# Substitutions in a minibinder against a DUF1326 protein

A valine on a helix of the target, a DUF1326 domain-containing protein from Pseudomonadota, gathers a cluster of the binder's aromatic and aliphatic side chains around it. Nearby, a target strand offers its edge for backbone hydrogen bonds.

Target sequence: MNGNWRVEGTYFEACTCKGACPCLVGHDPTEGSCDALVAWHIDRGHCDDQALDGLNLAMALHAPGNMTDGDWRVVVYVDQAASEAQHQALVRIFGGQAGGHPAMLAGFVGEILGVESAPMDYRIEARHQALRIGEVASASLTALEGQDGGIVRLSGHPVAISPGHDLVLARNEGVSHRGHGLDWEFSDRTASYAAFQYSAA

Starting minibinder, 81 residues: MSEEQQFKYDFVKLFKDFFNFDNAKTTIIEEPDPPDEEGYTEIAILEYPVKNKKGKFLGRLELFVKRETDVLIVKYSQTKQ

The predicted pose of the binder on its target:
């Protein structure tokens, strides 16, 4: 049922909580709920014979309380560069229907509001990441600067989108989304990014 | 206050501001142990209550610095109360 698949690359998450994103460290959101944009860029991947290299996937979500409590409302965006077969593979994998860590994350989802195909531009540079999803969403974020320009990392956080990888802590310069009732725009809030690696087993 | 000690307070303040930890119990490690096997030295500990659907926990952030590269790492853990 799960098939033979693997995806790896880089992902980011950015949320509306003021100051830190409390959910990264188990706190309740300061505003009672959390809106977030999460995106994955696949450097290398496959699902059976389908290569998934270079494709992007994103989710806009609303968590009505602490993200560890689930009941997320989610819109899924699949890179329009994907063929129909690649699109179906990505939806199956990231939708949690093919096992692996995405299946565990799917347990937090209360409702899928929609699955959309869209143009996606996910840029990754040194300490900066940016995403544009057609005319519906965008994000820009930069890693926090420690003393002498060092990277600040978080490990062991409770809702690990990328288990086994420390998060680079960051701050967003701006995040926006419009559609499916998830309409928000915020800046100067929490972000993070890391490598990810998922597979069926 | 030495430059190393000022760095510790600045980093703790950065994290308290970043995570909005106004009321976390903070322990600054004034005389840290030598670096561990990976080169990290623990410089501070922040502790705070965590409550969610699974229960009540003590959240713990351990702040480390890797001196050779100036990489900073924060390790989260929690203990059921």
């Amino acid at each position: 049922m799960n098939g033979n698949w693997r995806v790896e690359g880089t992902y980011f998450e950015a949320c509306t909580c003021k100051g830190a994103c409390p959910c990264l460290v188990g706190h309740d959101p300061t505003e009672g709920s959390c809106d977030a944009l999460v995106a994955w860029h696949i450097d290398r991947g496959h699902c059976d014979d389908q290569a998934l290299d270079g494709l992007n996937l994103a989710m806009a979500l609303h968590a009505p309380g602490n993200m560890t409590d689930g009941d997320w409302r989610v819109v899924v965006y699949v890179d329009q560069a994907a063929s129909e077969a690649q699109h179906q593979a990505l939806v199956r994998i990231f939708g949690g229907q093919a096992g692996g860590h995405p299946a565990m994350l799917a347990g937090f989802v209360g409702e899928i509001l929609g699955v959309e195909s869209a143009p996606m531009d996910y840029r990754i540079e040194a300490r900066h990441q940016a995403l544009r999803i057609g005319e519906v969403a965008s994000a820009s974020l930069t890693a926090l600067e420690g003393q002498d320009g060092g990277i600040v990392r978080l490990s062991g956080h409770p809702v690990a989108i990328s288990p086994g990888h420390d998060l680079v802590l960051a701050r967003n310069e701006g995040v926006s989304h419009r559609g499916h009732g998830l309409d928000w725009e915020f800046s100067d809030r929490t972000a993070s990014y890391a490598a990810f690696q998922y597979s069926a087993a | 206050m030495s430059e190393e000690q000022q760095f510790k307070y600045d980093f703790v303040k950065l994290f308290k501001d970043f995570f909005n930890f106004d009321n976390a119990k903070t322990t600054i490690i004034e005389e840290p142990d030598p670096p561990d096997e990976e080169g990290y030295t623990e410089i501070a500990i922040l502790e705070y209550p965590v409550k969610n659907k699974k229960g009540k926990f003590l959240g713990r952030l351990e702040l480390f610095v890797k001196r050779e590269t100036d990489v900073l790492i924060v390790k989260y853990s929690q203990t059921k109360q």

That valine is V25, and the binder meets it with F19, F21, Y48, L61 and Y76. The binder's fourth strand pairs with target I151, R153 and S155, while its first helix lies against target A20, Q147 and V152.

All structures and binding outcomes here are computed predictions, and none comes from an experiment. Each mutant is compared with the parent, the best design up to that point.

## F21W

Enlarging binder loop residue F21 to tryptophan leaves the mutant level with the parent in the prediction. Phenylalanine rests against target V25 and H27, whereas tryptophan keeps only V25. Neighbouring contacts shuffle, with binder Y76 gaining a hydrogen bond to the V25 backbone as binder Y48 loses one. Gains and losses may cancel, and F21 stays.

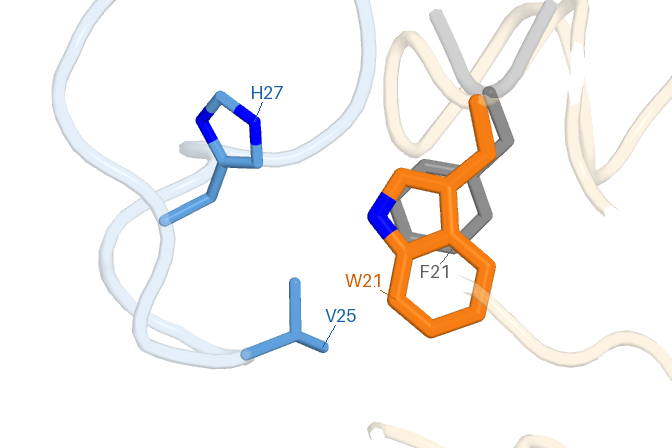
F21W beside target V25 and H27, with the old side chain gray, the new one orange and target residues blue. Each close-up shows one of several predicted models, with close polar atoms joined by dashes; only those that persist from model to model count as bonds in the text.

## D17P

D17P, in the binder's first helix, comes out behind in the prediction. The aspartate has no consistent contact with the target, yet the proline mutant cannot be placed reliably. Proline lacks the amide hydrogen a helix needs, so it may distort the backbone next to binder F18, which hydrogen-bonds to target A20. The parent keeps D17.

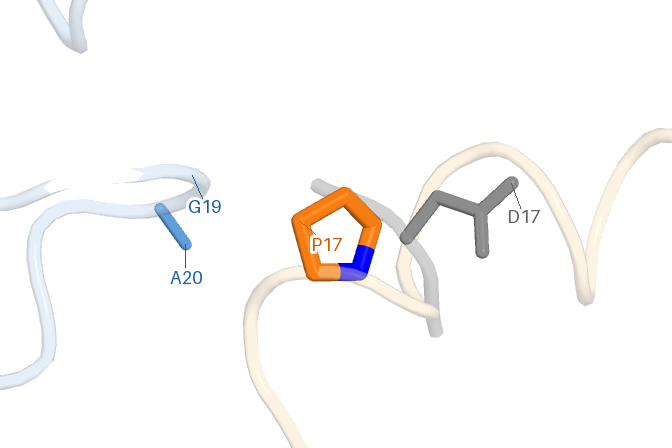
D17P laid onto the parent's pose, near target G19 and A20.

## D70G

With D70G in the binder's fourth strand, the mutant comes out ahead in the prediction and becomes the parent. The aspartate presses against target D148, bringing negative charges together. Glycine instead forms a backbone hydrogen bond with target Q147, and binder F19 and Y76 gain hydrogen bonds to the target backbone. Both relief of repulsion and room for a closer approach could contribute.

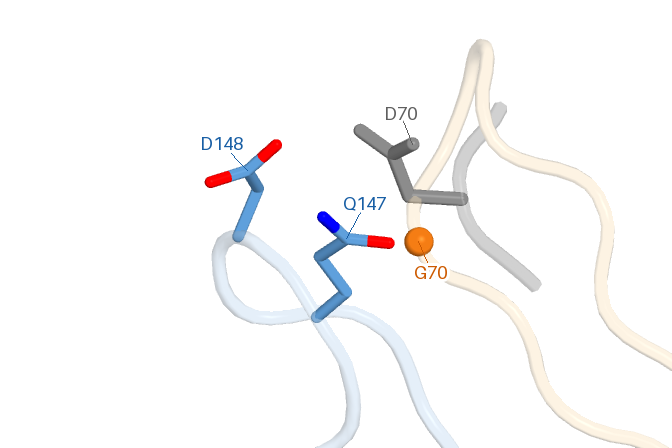
D70G with target Q147 and D148.

## L61H

The prediction puts L61H, in the binder's third strand, behind the parent. Leucine sits against target V25, which histidine only grazes, and binder F19 loses its backbone hydrogen bond with target A20. A polar ring is probably a poor fit for the nonpolar cluster around the valine. L61 is retained.

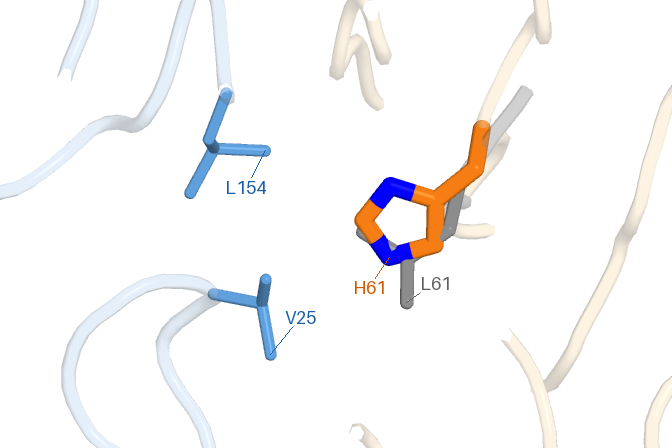
L61H with target V25 and L154.

## I73L

I73L, in the binder's fourth strand, comes out ahead in the prediction and is carried forward. Both isomers lie against target R153, but with leucine present, binder V71 reaches that arginine too. Binder F21 meanwhile loses touch with target A20. Moving the side-chain branch away from the backbone may let R153 settle more snugly against the strand.

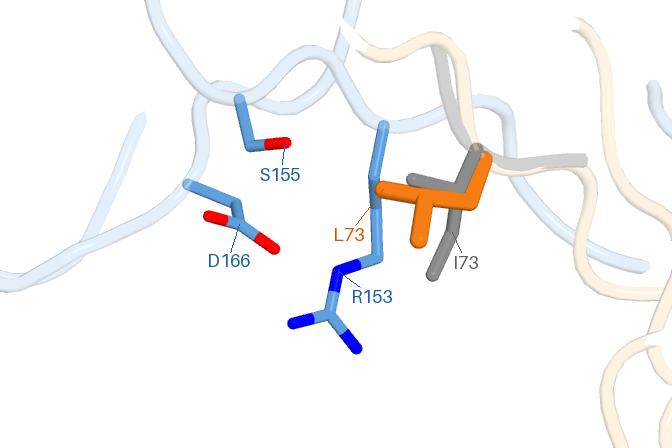
I73L with target R153, S155 and D166.

## L73M

Methionine at the same binder position, L73M, falls behind in the prediction. It keeps leucine's contact with target R153 and extends to target D166, but binder V71 no longer touches the arginine. Of the three residues seen here, only leucine supports that neighbouring contact, which may explain its advantage. L73 stays.

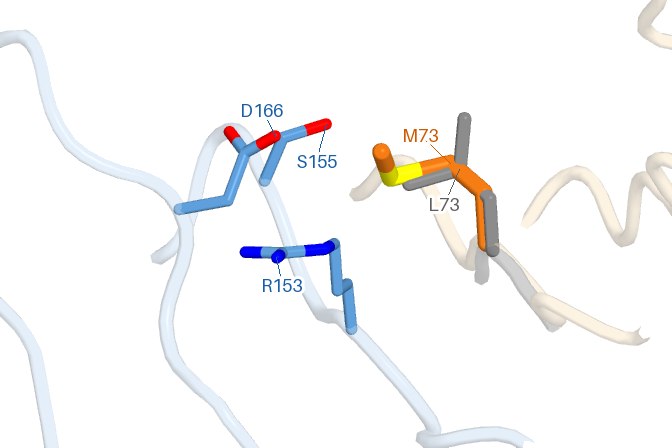
L73M with target R153, S155 and D166.

## G70F

G70F comes out far behind in the prediction. The binder's glycine makes a backbone hydrogen bond with target Q147, whereas the phenylalanine mutant yields no dependable arrangement of the complex. There are thus no new contacts to interpret, though a large rigid ring plausibly lacks room so close to the target. The parent is unchanged.

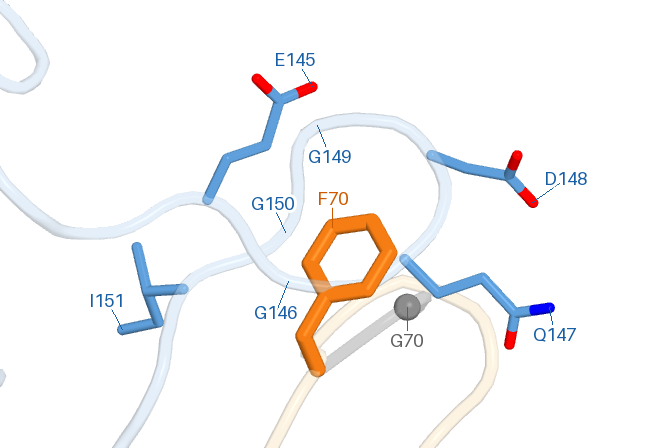
G70F laid onto the parent's pose, with target residues E145 through I151.

## Y76M

Y76M, in the binder's fourth strand, ties with the parent in the prediction. Like tyrosine, methionine lies against target V25, G156 and P158 and preserves the backbone pairing with target S155. Tyrosine's hydrogen bond to the V25 backbone disappears, while binder Q78 gains one. A sizeable nonpolar side chain seems sufficient here, although Y76 remains in the parent.

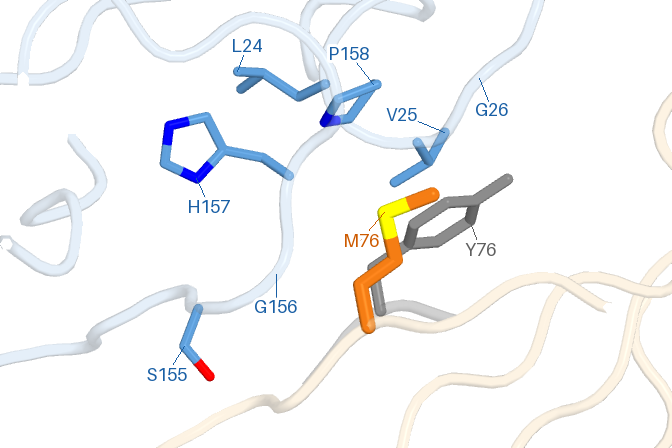
Y76M with target V25, S155, G156 and P158 and their neighbours.

## G70M

The G70M mutant trails the parent in the prediction, so glycine stays. Methionine touches target D148 but gives up the backbone hydrogen bond with target Q147, and binder V71 comes away from target I151. Aspartate, phenylalanine and methionine all fare worse than glycine, which suggests that space or backbone freedom matters here beyond charge alone.

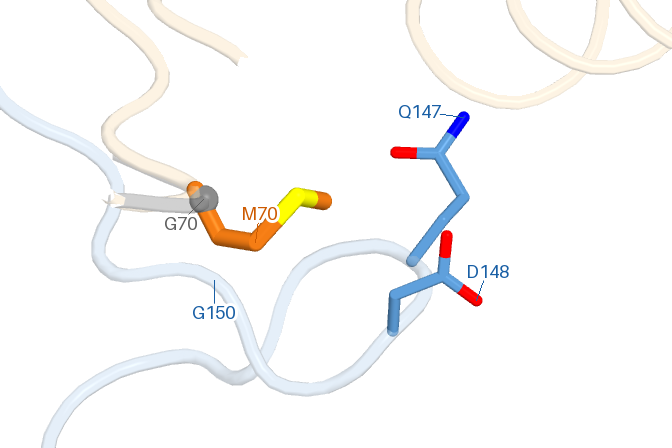
G70M with target Q147, D148 and G150.

## Y40Q

Substituting glutamine for binder loop residue Y40 puts the mutant far behind in the prediction. The tyrosine only brushes target R153, yet without it the binder has no reliably predicted position on the target. So faint a contact does not explain the result, and the ring may instead support the binder's own fold. Y40 is kept.

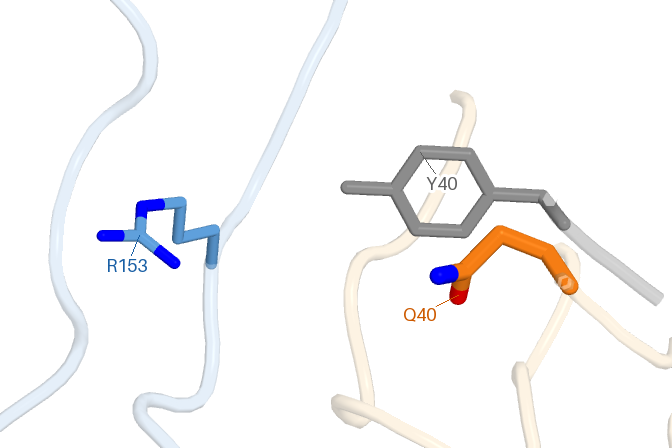
Y40Q with target R153.

## K53I

K53I, in a binder loop, comes out neither ahead nor behind in the prediction. Lysine and isoleucine both rest on target D69, so the positive charge appears dispensable in this parent. Binder V71 loses contact with target R153, and binder Y76 its hydrogen bond to target V25, without evident cost. The parent keeps K53.

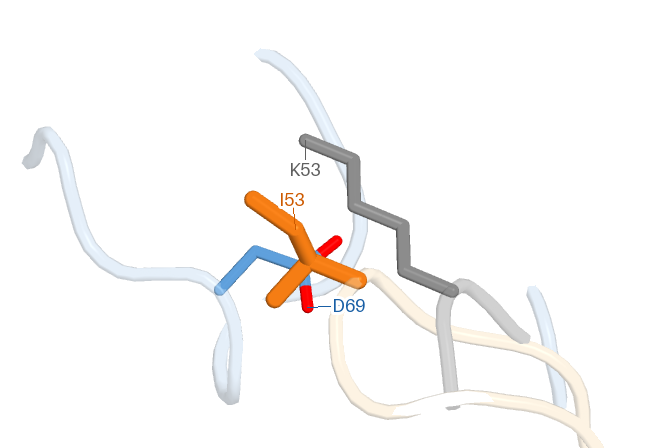
K53I with target D69.

## Y48N

The prediction places Y48N, in the binder's second strand, alongside the parent. Tyrosine hydrogen-bonds to the backbone of target V25 and leans on target H27, while the shorter asparagine scarcely reaches H27. The backbones of binder F19 and N20 gain hydrogen bonds to that histidine, perhaps compensating. The substitution is not carried forward.

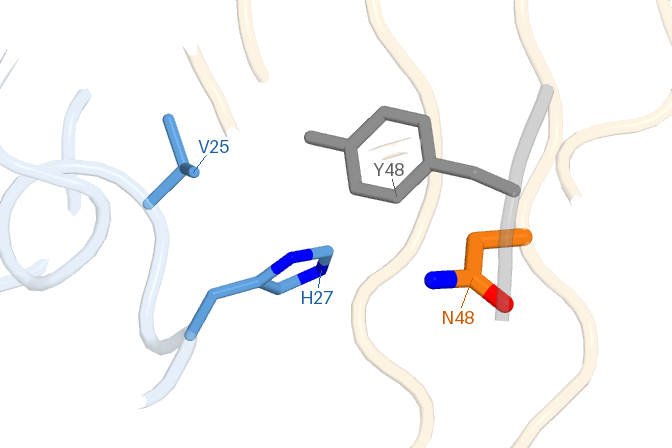
Y48N with target V25 and H27.

## Y76Q

Y76Q lands far behind in the prediction, and the parent keeps its tyrosine. Glutamine preserves the hydrogen bonds to target V25 and S155 and still touches V25, but no longer covers target G156 and P158. Binder V50 also leaves target G26. Since methionine holds level with that coverage intact, nonpolar packing at position 76 probably matters more than a side-chain hydrogen bond.

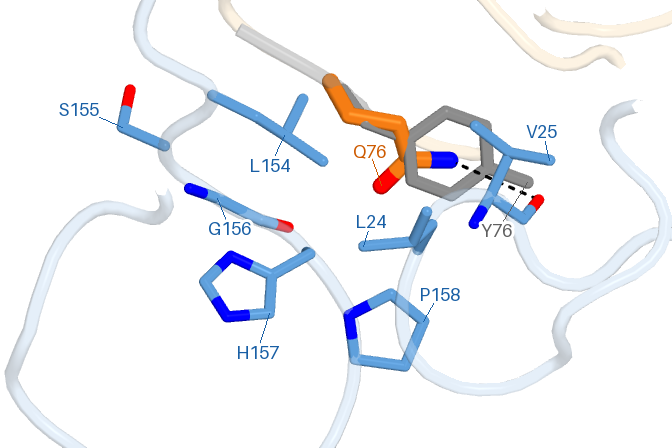
Y76Q with target V25, S155, G156 and P158 and their neighbours.

## V71D

V71D, in the binder's fourth strand, moves ahead in the prediction and joins the parent. Valine simply lies against target I151 and R153. Aspartate forms a hydrogen bond to the I151 backbone and a salt bridge with R153, the likely sources of the gain. Compare binder position 70, where the same side chain faces a negative charge: adjacent strand positions can need quite different chemistry.

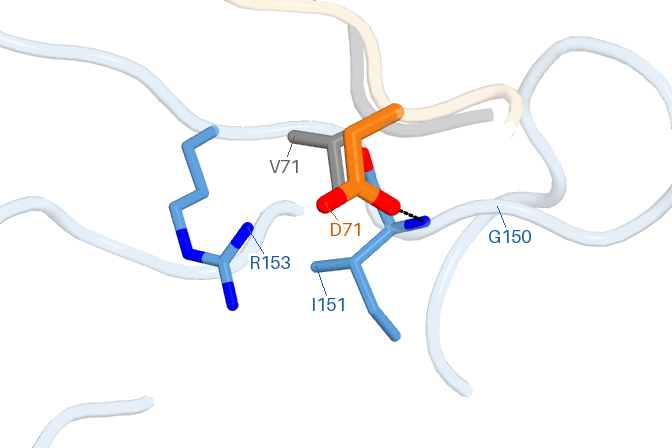
V71D with target G150, I151 and R153.

## L61F

With L61F, mutant and parent run even in the prediction. In this parent, binder L61 only skims target V25 and L154. Phenylalanine makes fuller contact with V25, but binder Y48 loses its hydrogen bond to that residue's backbone. Together with L61H, this suggests that the position tolerates a ring provided it is nonpolar. L61 stays.

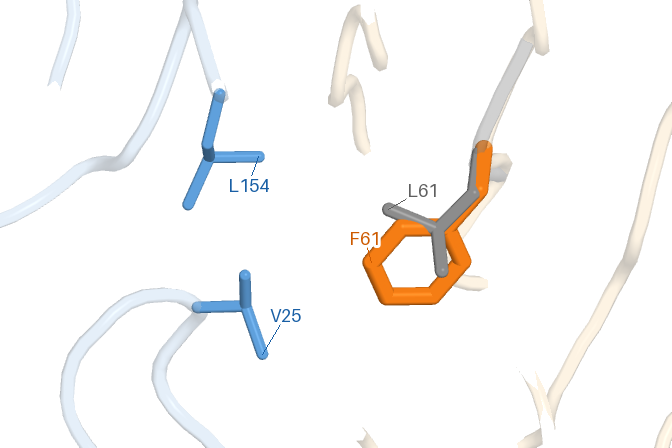
L61F with target V25 and L154.

## F11S

F11S, in the binder's first helix, comes out ahead in the prediction and is adopted. F11 touches target V152 in the starting design but has no lasting contact in this parent, and serine just grazes target Q147.

The larger changes lie elsewhere. Binder L14, F18 and F21 gain contacts with target G146, V152 and P22 respectively, while binder F15 leaves target V152 and L169, and F18 also leaves L169. Removing the bulky ring may allow the helix to reseat.

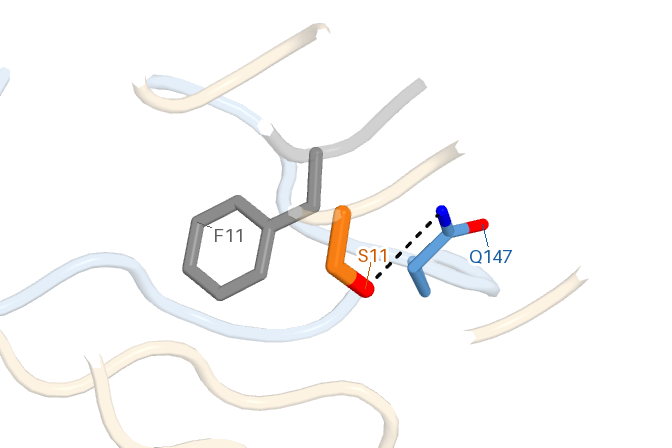
F11S with target Q147.

## D10R

Reversing a charge on the binder's first helix with D10R makes no appreciable difference in the prediction. Aspartate hardly reaches target Q147, whereas the longer arginine hydrogen-bonds to it. Such a bond may earn little when it competes with water and restrains a flexible side chain. The parent retains D10.

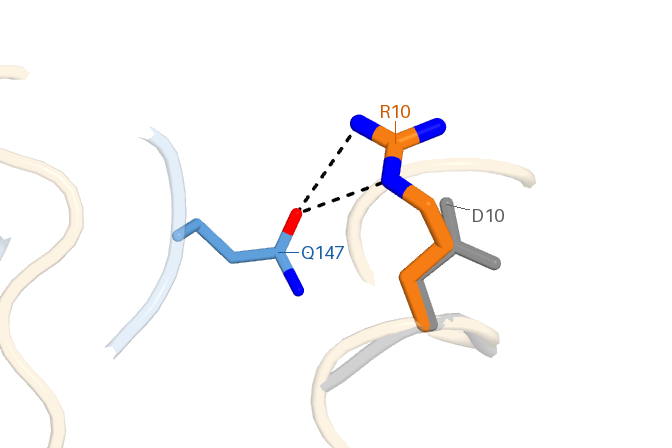
D10R with target Q147.

## F21Y

F21Y keeps pace with the parent in the prediction, and F21 stays. Either ring on this binder loop lies against target P22, V25 and H27. Binder Y76 gains a hydrogen bond to the V25 backbone, while binder F19 loses contact with that valine. The added hydroxyl seems to be tolerated without benefit.

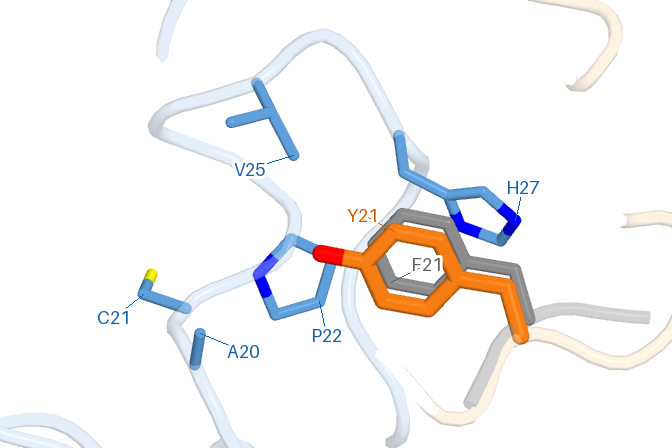
F21Y with target A20, C21, P22, V25 and H27.

## F11S/D70G/V71D/I73L

The best design overall carries F11S/D70G/V71D/I73L. It comes out far ahead of the starting design in the prediction, and its interface is modelled with confidence.

Final sequence: MSEEQQFKYDSVKLFKDFFNFDNAKTTIIEEPDPPDEEGYTEIAILEYPVKNKKGKFLGRLELFVKRETGDLLVKYSQTKQ

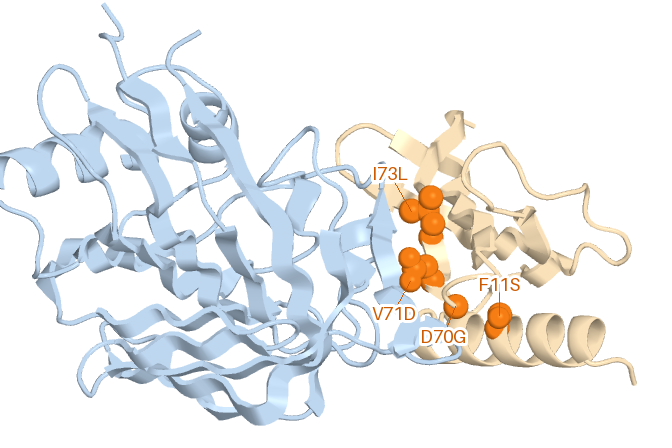
The whole final complex, with the target pale blue, the binder pale orange and the side chains that differ from the start as orange spheres.

## What this target wants from a binder

The predictions favor a binder strand that pairs closely with the target, using the backbone at positions 70, 72, 74 and 76 to meet target Q147, I151, R153 and S155. Among the residues tried, they prefer glycine at 70, aspartate at 71 for a salt bridge with target R153, and leucine at 73 against the same arginine.

Around target V25 they favor a largely nonpolar cluster, supplied by binder F19, F21, Y48, L61 and Y76. Position 76 does best with tyrosine or methionine, which also cover target G156 and P158. Position 61 accepts leucine or phenylalanine, 21 accepts each aromatic tried, and 48 tolerates asparagine. On the binder's first helix, F7, L14 and F18 provide the packing, and a small serine is preferred to phenylalanine at 11.

The predictions disfavor bulk or negative charge at binder position 70, histidine at 61, glutamine at 76 or 40, and proline at helix position 17.